Nanobody mutations against a bacterial pyrophosphokinase

The target is 2-amino-4-hydroxy-6-hydroxymethyldihydropteridine pyrophosphokinase from Oceanospirillales.

Target sequence: MNYYLISLGSNINADEFLPKALNLINSDYDIISYSHVLQNPACGEYFKSPFHNQLLLLKSSQENKQLKKVFEEFEIQLGREGKSPERKYKDRTIDIDILSQAKTPLEALAIPLTEPYNQRLMNDWQLPTFS

Starting nanobody, the first parent: QVQLVESVGGLVQPGDSLRLSCAASGPTFGYQLMAWFRQVPGKEREFVSHIDVIGRTQYADSVEGRFTISRDSAKRTVYLQMNTLAPEDTAAYYCAALSGYFFGLDEPESYESWGQGTLVTVSS

Predicted starting complex, target first:
């Protein structure tokens, strides 16, 4: 049994696509906890809208490689739904990234985070007590 | 920043059903955990039910099996279906929302936004 720290990001209708991603993941996987959503200012000229970021803690017997393939399929599915003729920039309906894999929840959460928005999310995340 | 508006409550008989709705305005409904609380005059607000963004629900023991919380993202509305009402269910019912830290979800202090409340009276 593995525990995964997952990062979600969206800058196209994030109030639609973050919950949709959570629901796709929840249909196949055990979401132990998910964080609040943090609005992050857009980076560079590629992204005109602020990113919204979220973390989640996932429990699964699947190994990292298999889980990554499933998440890539979810990104493709949600990318088709998010396309708009009015979107001119490299906007993202959803990014689903595996940040860590571990055998315990505490180990999965203990990794060093490099992105400031993930550090902020982790600091503010009200997690259940693990025994 | 979220505005919550409950439907009109009512006066009903024991054993009746009543459905409350709570319409939410604002851009964050999709991220929010939604809850119902109730308050009898002179008492603290008491947890009734909550529903999270992926549809997971919790109920107070006193209402479990009789009350059902649900949400409709398209209508930006949360509902409380109250069946088999009894005089002890008489209270002001409040809708609440939380987009921040999902902590102490049965405690009123954890919620960021509140509706105005609506009175439900079950005759004794």
């Amino acid at each position: 049994m593995n525990y995964y720290l997952i990062s979600l990001g969206s800058n196209i209708n994030a109030d639609e696509f973050l919950p949709k991603a959570l629901n796709l993941i929840n249909s196949d996987y055990d979401i132990i906890s998910y964080s609040h959503v943090l609005q992050n200012p857009a980076c560079g000229e590629y992204f005109k809208s602020p990113f919204h970021n979220q973390l989640l803690l996932l429990k699964s017997s699947q190994e990292n490689k298999q889980l990554k393939k499933v998440f890539e399929e979810f990104e493709i599915q949600l990318g088709r739904e998010g396309k708009s003729p009015e979107r001119k920039y490299k906007d993202r309906t959803i990014d689903i990234d595996i940040l860590s894999q571990a055998k315990t929840p505490l180990e999965a959460l203990a990794i060093p985070l490099t992105e400031p928005y993930n550090q902020r999310l982790m600091n503010d995340w009200q997690l259940p007590t693990f025994s | 920043q979220v505005q919550l508006v409950e439907s009109v409550g009512g006066l009903v008989q024991p054993g009746d059903s009543l459905r409350l709705s709570c319409a939410a305005s604002g851009p964050t409904f999709g991220y929010q955990l939604m809850a119902w609380f109730r308050q009898v005059p002179g008492k603290e607000r008491e947890f009734v039910s909550h529903i999270d963004v992926i549809g997971r629900t919790q109920y107070a023991d006193s209402v479990e099996g009789r009350f059902t919380i649900s949400r409709d993202s398209a209508k930006r509305t949360v509902y409380l279906q109250m069946n088999t009402l009894a005089p002890e269910d008489t209270a002001a019912y409040y809708c609440a929302a939380l987009s921040g830290y999902f902590f102490g979800l049965d405690e009123p202090e954890s919620y960021e936004s509140w509706g105005q409340g609506t009175l439900v009276t079950v005759s004794s």

Nothing here has been made or tested in a laboratory; the structures and the binding outcomes alike are computed predictions.

1. Would F102->M leave the binder binding the target any differently from the parent? Residues are counted straight along each chain as shown, which puts F102 in CDR3, the longest binding loop. The parent has no reliable modelled placement on the target, so the contacts of F102 are unknown. The mutation swaps an aromatic ring for a flexible, sulfur-containing chain that is also hydrophobic.
Result: No, essentially no differently, according to the prediction. The parent stays as it is. The mutant has no reliable placement either, so the contacts cannot explain the outcome. Both side chains are hydrophobic, which may be part of it.

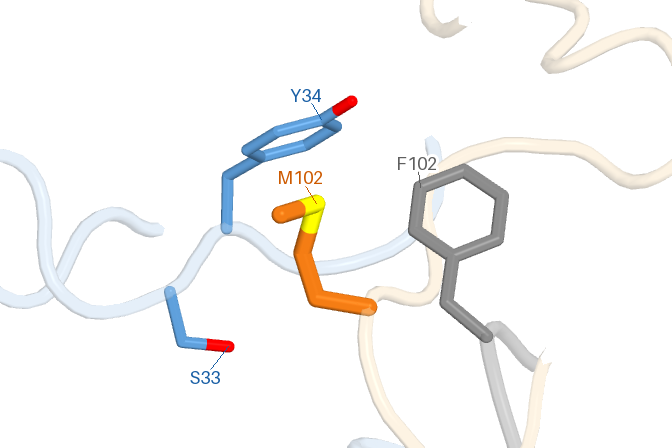
Close-up of F102->M, with the old side chain in gray, the new one in orange and target residues S33 and Y34 in blue. In every panel, a dashed line is a polar contact in that particular model; the discussion ignores those that don't recur across predictions.

2. Might the S110->Y mutant be expected to bind the target more poorly? S110 lies late in CDR3. Its contacts in the parent are also unknown, for want of a dependable placement. The mutation replaces a small polar side chain with a large aromatic one that keeps a hydroxyl.
Result: No; it should bind far better, and the mutant becomes the new parent. The model now settles on a clear placement, in which Y110 rests against the target's Q126 and hydrogen-bonds to it. A plausible reason is that tyrosine offers both a broad surface and a polar group, where serine has little reach.

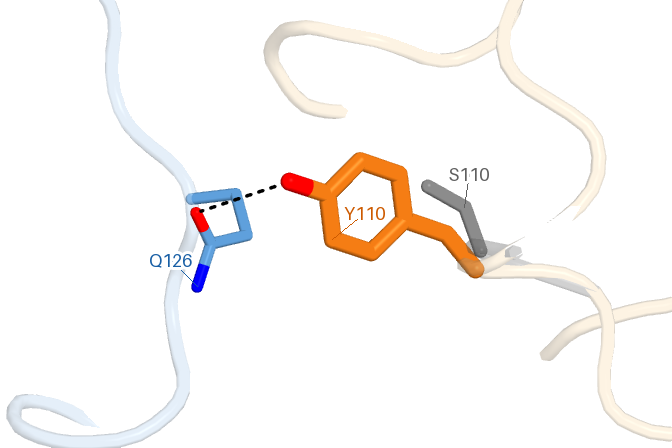
Close-up of S110->Y, with the old binder laid onto the new pose and target residue Q126 drawn.

3. How would Y31->F change the interaction with the target? Y31 is in CDR1, and in the parent its ring lies against the target's A14, D15 and L18 on a helix, V37 in a loop and H52 on a strand. The mutation removes only the hydroxyl.
Result: It would strengthen it by a large margin, the model predicts, and the mutant becomes the parent. F31 itself ends up with no lasting contact. Instead its neighbor F29 moves onto A14, D15 and L18. Perhaps this mostly hydrophobic patch suits a ring without a hydroxyl, and F29 now supplies one.

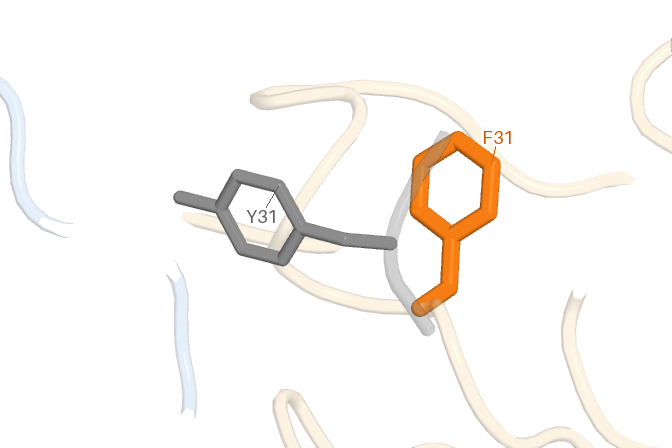
Close-up of Y31->F, with the old binder laid onto the new pose; no target residue is close enough to be drawn.

4. How would you characterize the impact of I54->L on the bound state? I54 is in CDR2 and sits against the target's L22, N23 and N26, all on one helix. The mutation keeps the size and the hydrophobic character and changes only where the side chain branches.
Result: The bound state is strongly destabilized in the prediction, and the parent is kept. L54 still meets L22, N23 and N26, so the listed contacts do not account for the loss. The shape of the side chain may matter here, since little else differs.

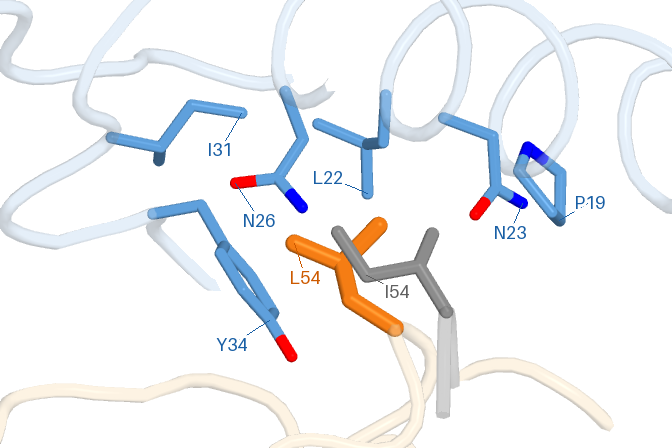
Close-up of I54->L, with target residues P19, L22, N23, N26, I31 and Y34 drawn.

5. Describe the change in predicted affinity resulting from T28->S. T28 is in CDR1, where it only grazes the target's D15. The mutation trims away a methyl group and keeps the hydroxyl.
Result: Predicted affinity falls, and the parent is unchanged. S28 actually forms a hydrogen bond to D15, a contact that looks like a gain on paper. The contacts therefore do not explain the result; the missing methyl group may cost more than the new bond returns.

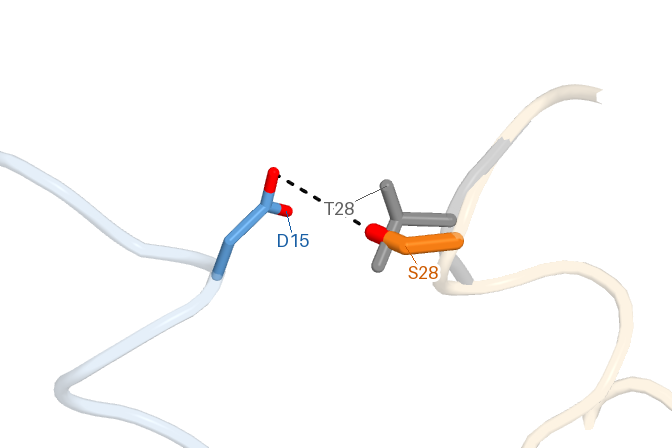
Close-up of T28->S, with target residue D15 drawn.

6. Would Y110->W leave the binder binding the target any differently from the parent? In the current parent, Y110 makes only light contact with the target's Q126. The mutation brings in a larger aromatic side chain and gives up the hydroxyl.
Result: Yes, more weakly, by prediction, so the parent stands. W110 reaches more of the target than Y110 does, lying against Q126, L127 and P128 in the loop near the chain's end. More contact does not bring a better outcome here. Tryptophan's extra bulk may be a poor fit, though the contacts do not show why.

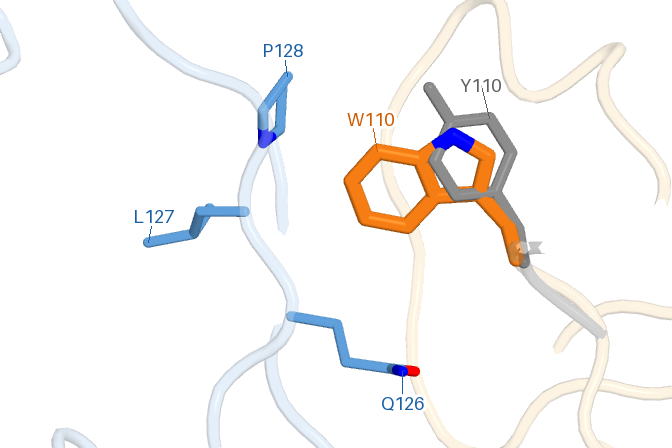
Close-up of Y110->W, with target residues Q126, L127 and P128 drawn.

7. Might the Y101->F mutant be expected to bind the target more poorly? Y101, in CDR3, runs alongside a target strand. Its backbone hydrogen-bonds to S33 and to the backbone of Y34, and it also rests against Y34. The mutation removes the side chain's hydroxyl and leaves the ring.
Result: Yes, much poorer binding is expected, and the parent is retained. F101 keeps every one of those contacts, including both backbone hydrogen bonds. The hydroxyl is the only thing taken away, so it probably matters, but the contacts do not reveal how.

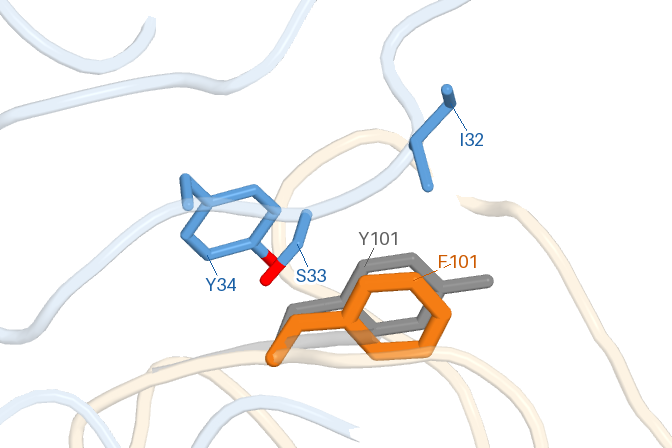
Close-up of Y101->F, with target residues I32, S33 and Y34 drawn.

8. How would E107->S change the interaction with the target? E107 is in CDR3 but has no lasting contact with the target. The mutation exchanges a negatively charged side chain for a small neutral one.
Result: It would weaken it, according to the model, and the parent carries on. S107 does not touch the target either, so no direct contact explains the drop. The lost charge may have an indirect effect, perhaps within the binder itself.

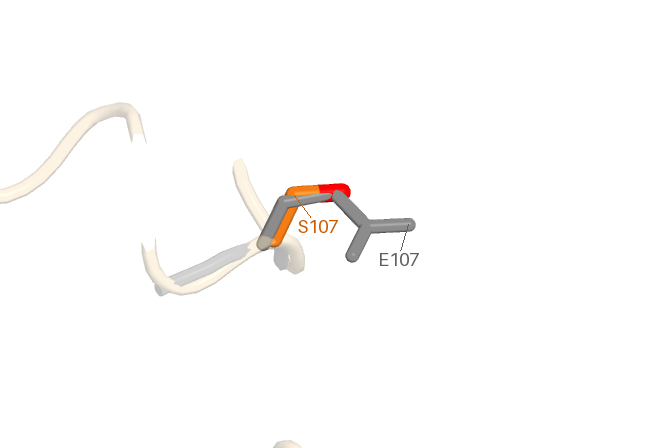
Close-up of E107->S; no target residue is close enough to be drawn.

9. How would you characterize the impact of G100->P on the bound state? G100 is in CDR3, next to Y101, and brushes past the target's Y34, S35 and H36. The mutation puts the most rigid residue in place of the most flexible.
Result: The bound state is severely destabilized in the prediction, and the parent remains. The binder adopts a different pose, and P100 has only a glancing contact with H36. The likely reason is that proline's stiffness keeps the loop from taking the shape that glycine allows.

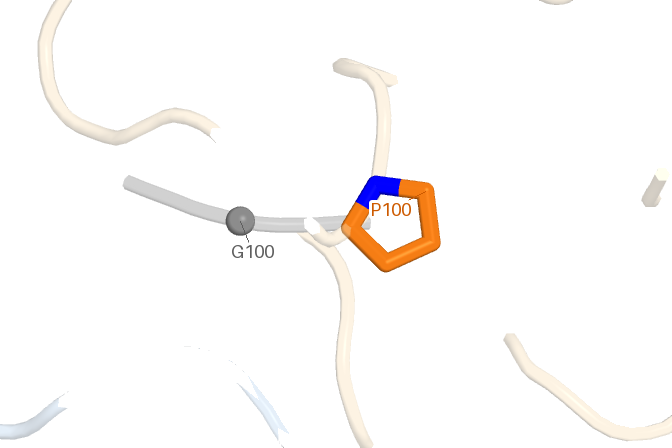
Close-up of G100->P, with the old binder laid onto the new pose; no target residue is close enough to be drawn.

10. Describe the change in predicted affinity resulting from L98->T. L98, at the start of CDR3, has slight contact with the target's Q126. The mutation makes the side chain smaller and more polar.
Result: Predicted affinity falls sharply, and the parent is not replaced. T98 loses touch with the target, and elsewhere in the loop the binder's F102 no longer lies against S33. Perhaps the hydrophobic leucine helps to hold the loop in place, which would matter more than its own slight contact.

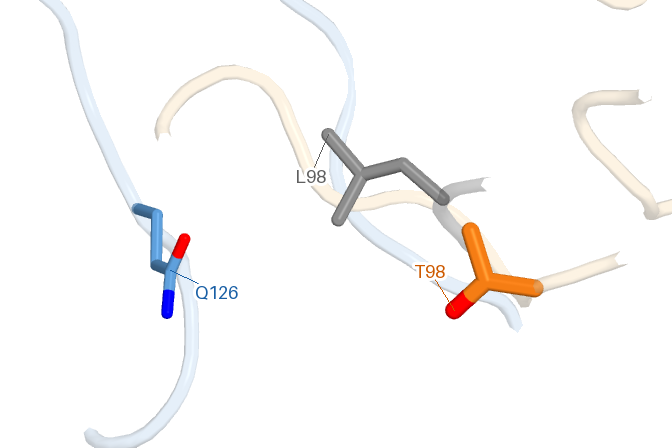
Close-up of L98->T, with target residue Q126 drawn.

11. Would F29->V leave the binder binding the target any differently from the parent? F29, in CDR1, covers the target's A14, D15, L18, V37 and H52. The mutation keeps the side chain hydrophobic but makes it much smaller and removes the ring.
Result: Yes, far more weakly, by prediction, and the parent holds its place. V29 has no lasting contact. F31 moves in against A14, D15 and V37, but the binder's Q32 loses its contact with Y34 and its hydrogen bond to Q54, and the backbone of V53 loses its hydrogen bond to Y34. Valine is probably too small to fill the place of the ring.

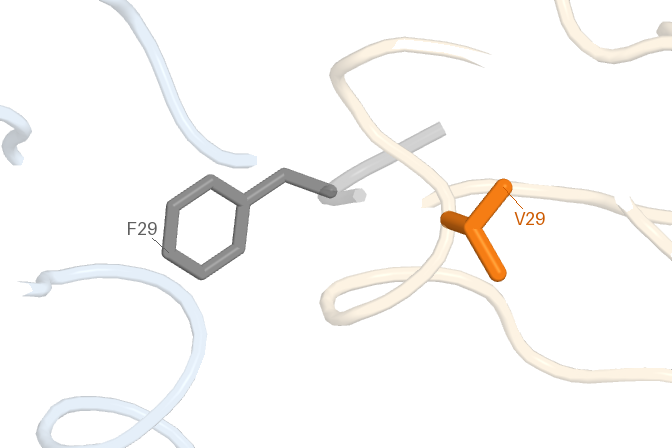
Close-up of F29->V, with the old binder laid onto the new pose; no target residue is close enough to be drawn.

12. Might the R56->N mutant be expected to bind the target more poorly? R56 is in CDR2, and its long side chain hydrogen-bonds to the backbone of the target's I31. The mutation substitutes a shorter side chain that is polar but uncharged.
Result: Yes, much poorer binding is expected, and the parent stays. The hydrogen bond to I31 disappears, and N56 merely skims N26. Asparagine is probably too short to reach the strand as arginine does.

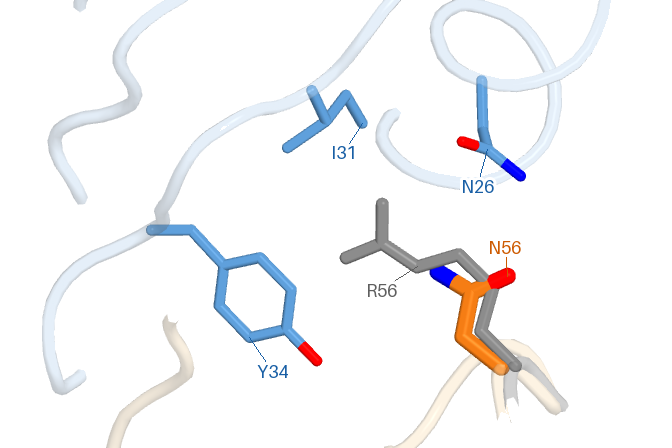
Close-up of R56->N, with target residues N26, I31 and Y34 drawn.

13. How would I54->F change the interaction with the target? I54 in the parent still nestles against the target's L22, N23 and N26. This mutation adds a bulky aromatic ring at that position.
Result: It would weaken it greatly, the model predicts, so the parent goes forward unchanged. F54 meets L22, N26, I31 and Y34, but its neighbors shift: F29 gains P19 and gives up A14, while V53 loses P19. The larger ring probably crowds a place that isoleucine fits.

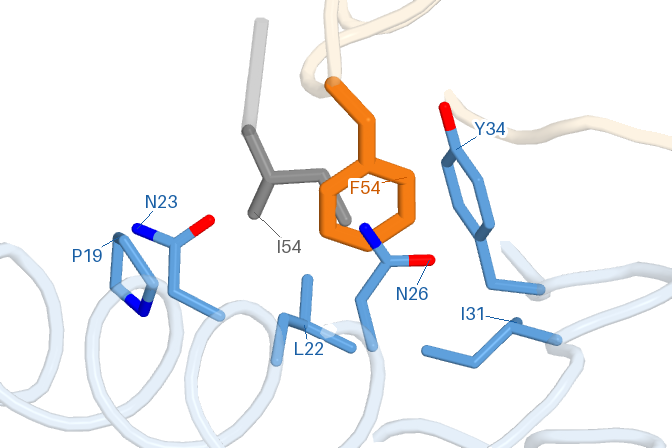
Close-up of I54->F, with target residues P19, L22, N23, N26, I31 and Y34 drawn.

14. How would you characterize the impact of F29->L on the bound state? F29 covers A14, D15, L18, V37 and H52 on the target, as before. The mutation retains a fairly large hydrophobic side chain but not an aromatic one.
Result: The bound state is heavily destabilized in the prediction, and the parent is kept. The model finds no dependable placement for this mutant, so its contacts cannot be described. Hydrophobic character alone is apparently not enough here; the flat ring seems to matter.

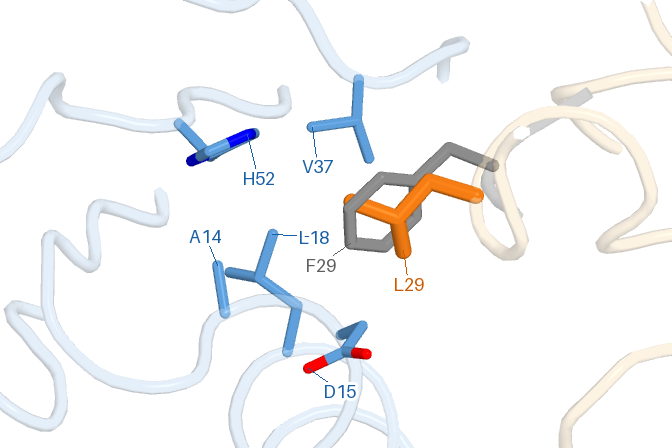
Close-up of F29->L, with target residues A14, D15, L18, V37 and H52 drawn.

15. Describe the change in predicted affinity resulting from S99->R. S99 is in CDR3 and lies against the target's H36. The mutation replaces a small side chain with a long, positively charged one.
Result: Predicted affinity drops steeply, and the parent is unchanged. R99 still meets H36, but CDR1 rearranges: F29 leaves A14, D15 and L18, and F31 takes up A14, D15 and V37. The size or charge of arginine probably disturbs the fit around it.

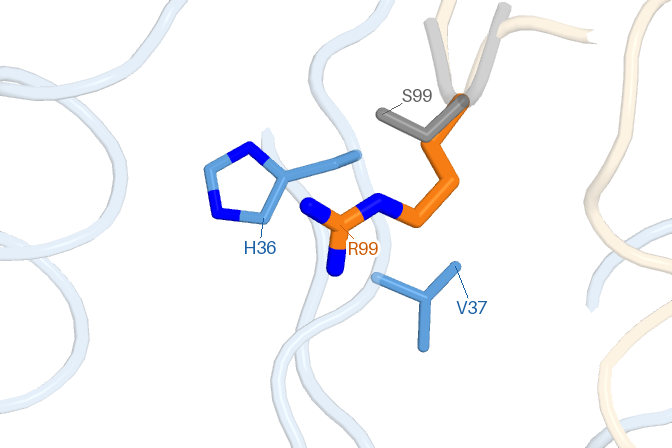
Close-up of S99->R, with target residues H36 and V37 drawn.

The best design overall is the starting nanobody with two mutations, S110->Y and Y31->F, and it is predicted to bind far better than the start.

Final sequence: QVQLVESVGGLVQPGDSLRLSCAASGPTFGFQLMAWFRQVPGKEREFVSHIDVIGRTQYADSVEGRFTISRDSAKRTVYLQMNTLAPEDTAAYYCAALSGYFFGLDEPEYYESWGQGTLVTVSS

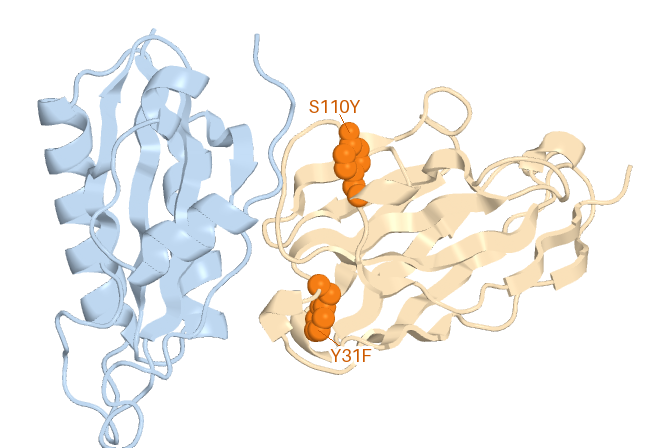
The whole final complex, with the target in pale blue, the binder in pale orange and the side chains that differ from the start as orange spheres.

What does this target want from a binder? The predictions favor an aromatic, hydroxyl-free side chain at position 29, lying over A14, D15, L18, V37 and H52; valine and leucine both fare far worse there. Phenylalanine at 31 appears to help F29 take that place. At 54, against L22, N23 and N26, they favor isoleucine over both leucine and phenylalanine. At 56 they favor a long side chain such as arginine, able to reach the backbone of I31.

In CDR3, tyrosine is favored at 101, where the backbone pairs with S33 and Y34, and at 110, near Q126, where it does better than either serine or tryptophan. Small S99 and flexible G100 are best left alone, as is hydrophobic L98. T28 and E107 are also worth keeping, though the contacts do not say why. Position 102 remains open, because its one mutation was tried before the model had a reliable placement.

The changes to avoid are bulk or charge at 99, stiffness at 100 and lost reach at 56. An added contact is not proof of progress: S28, W110 and F54 all gain some, and all are predicted to bind less well.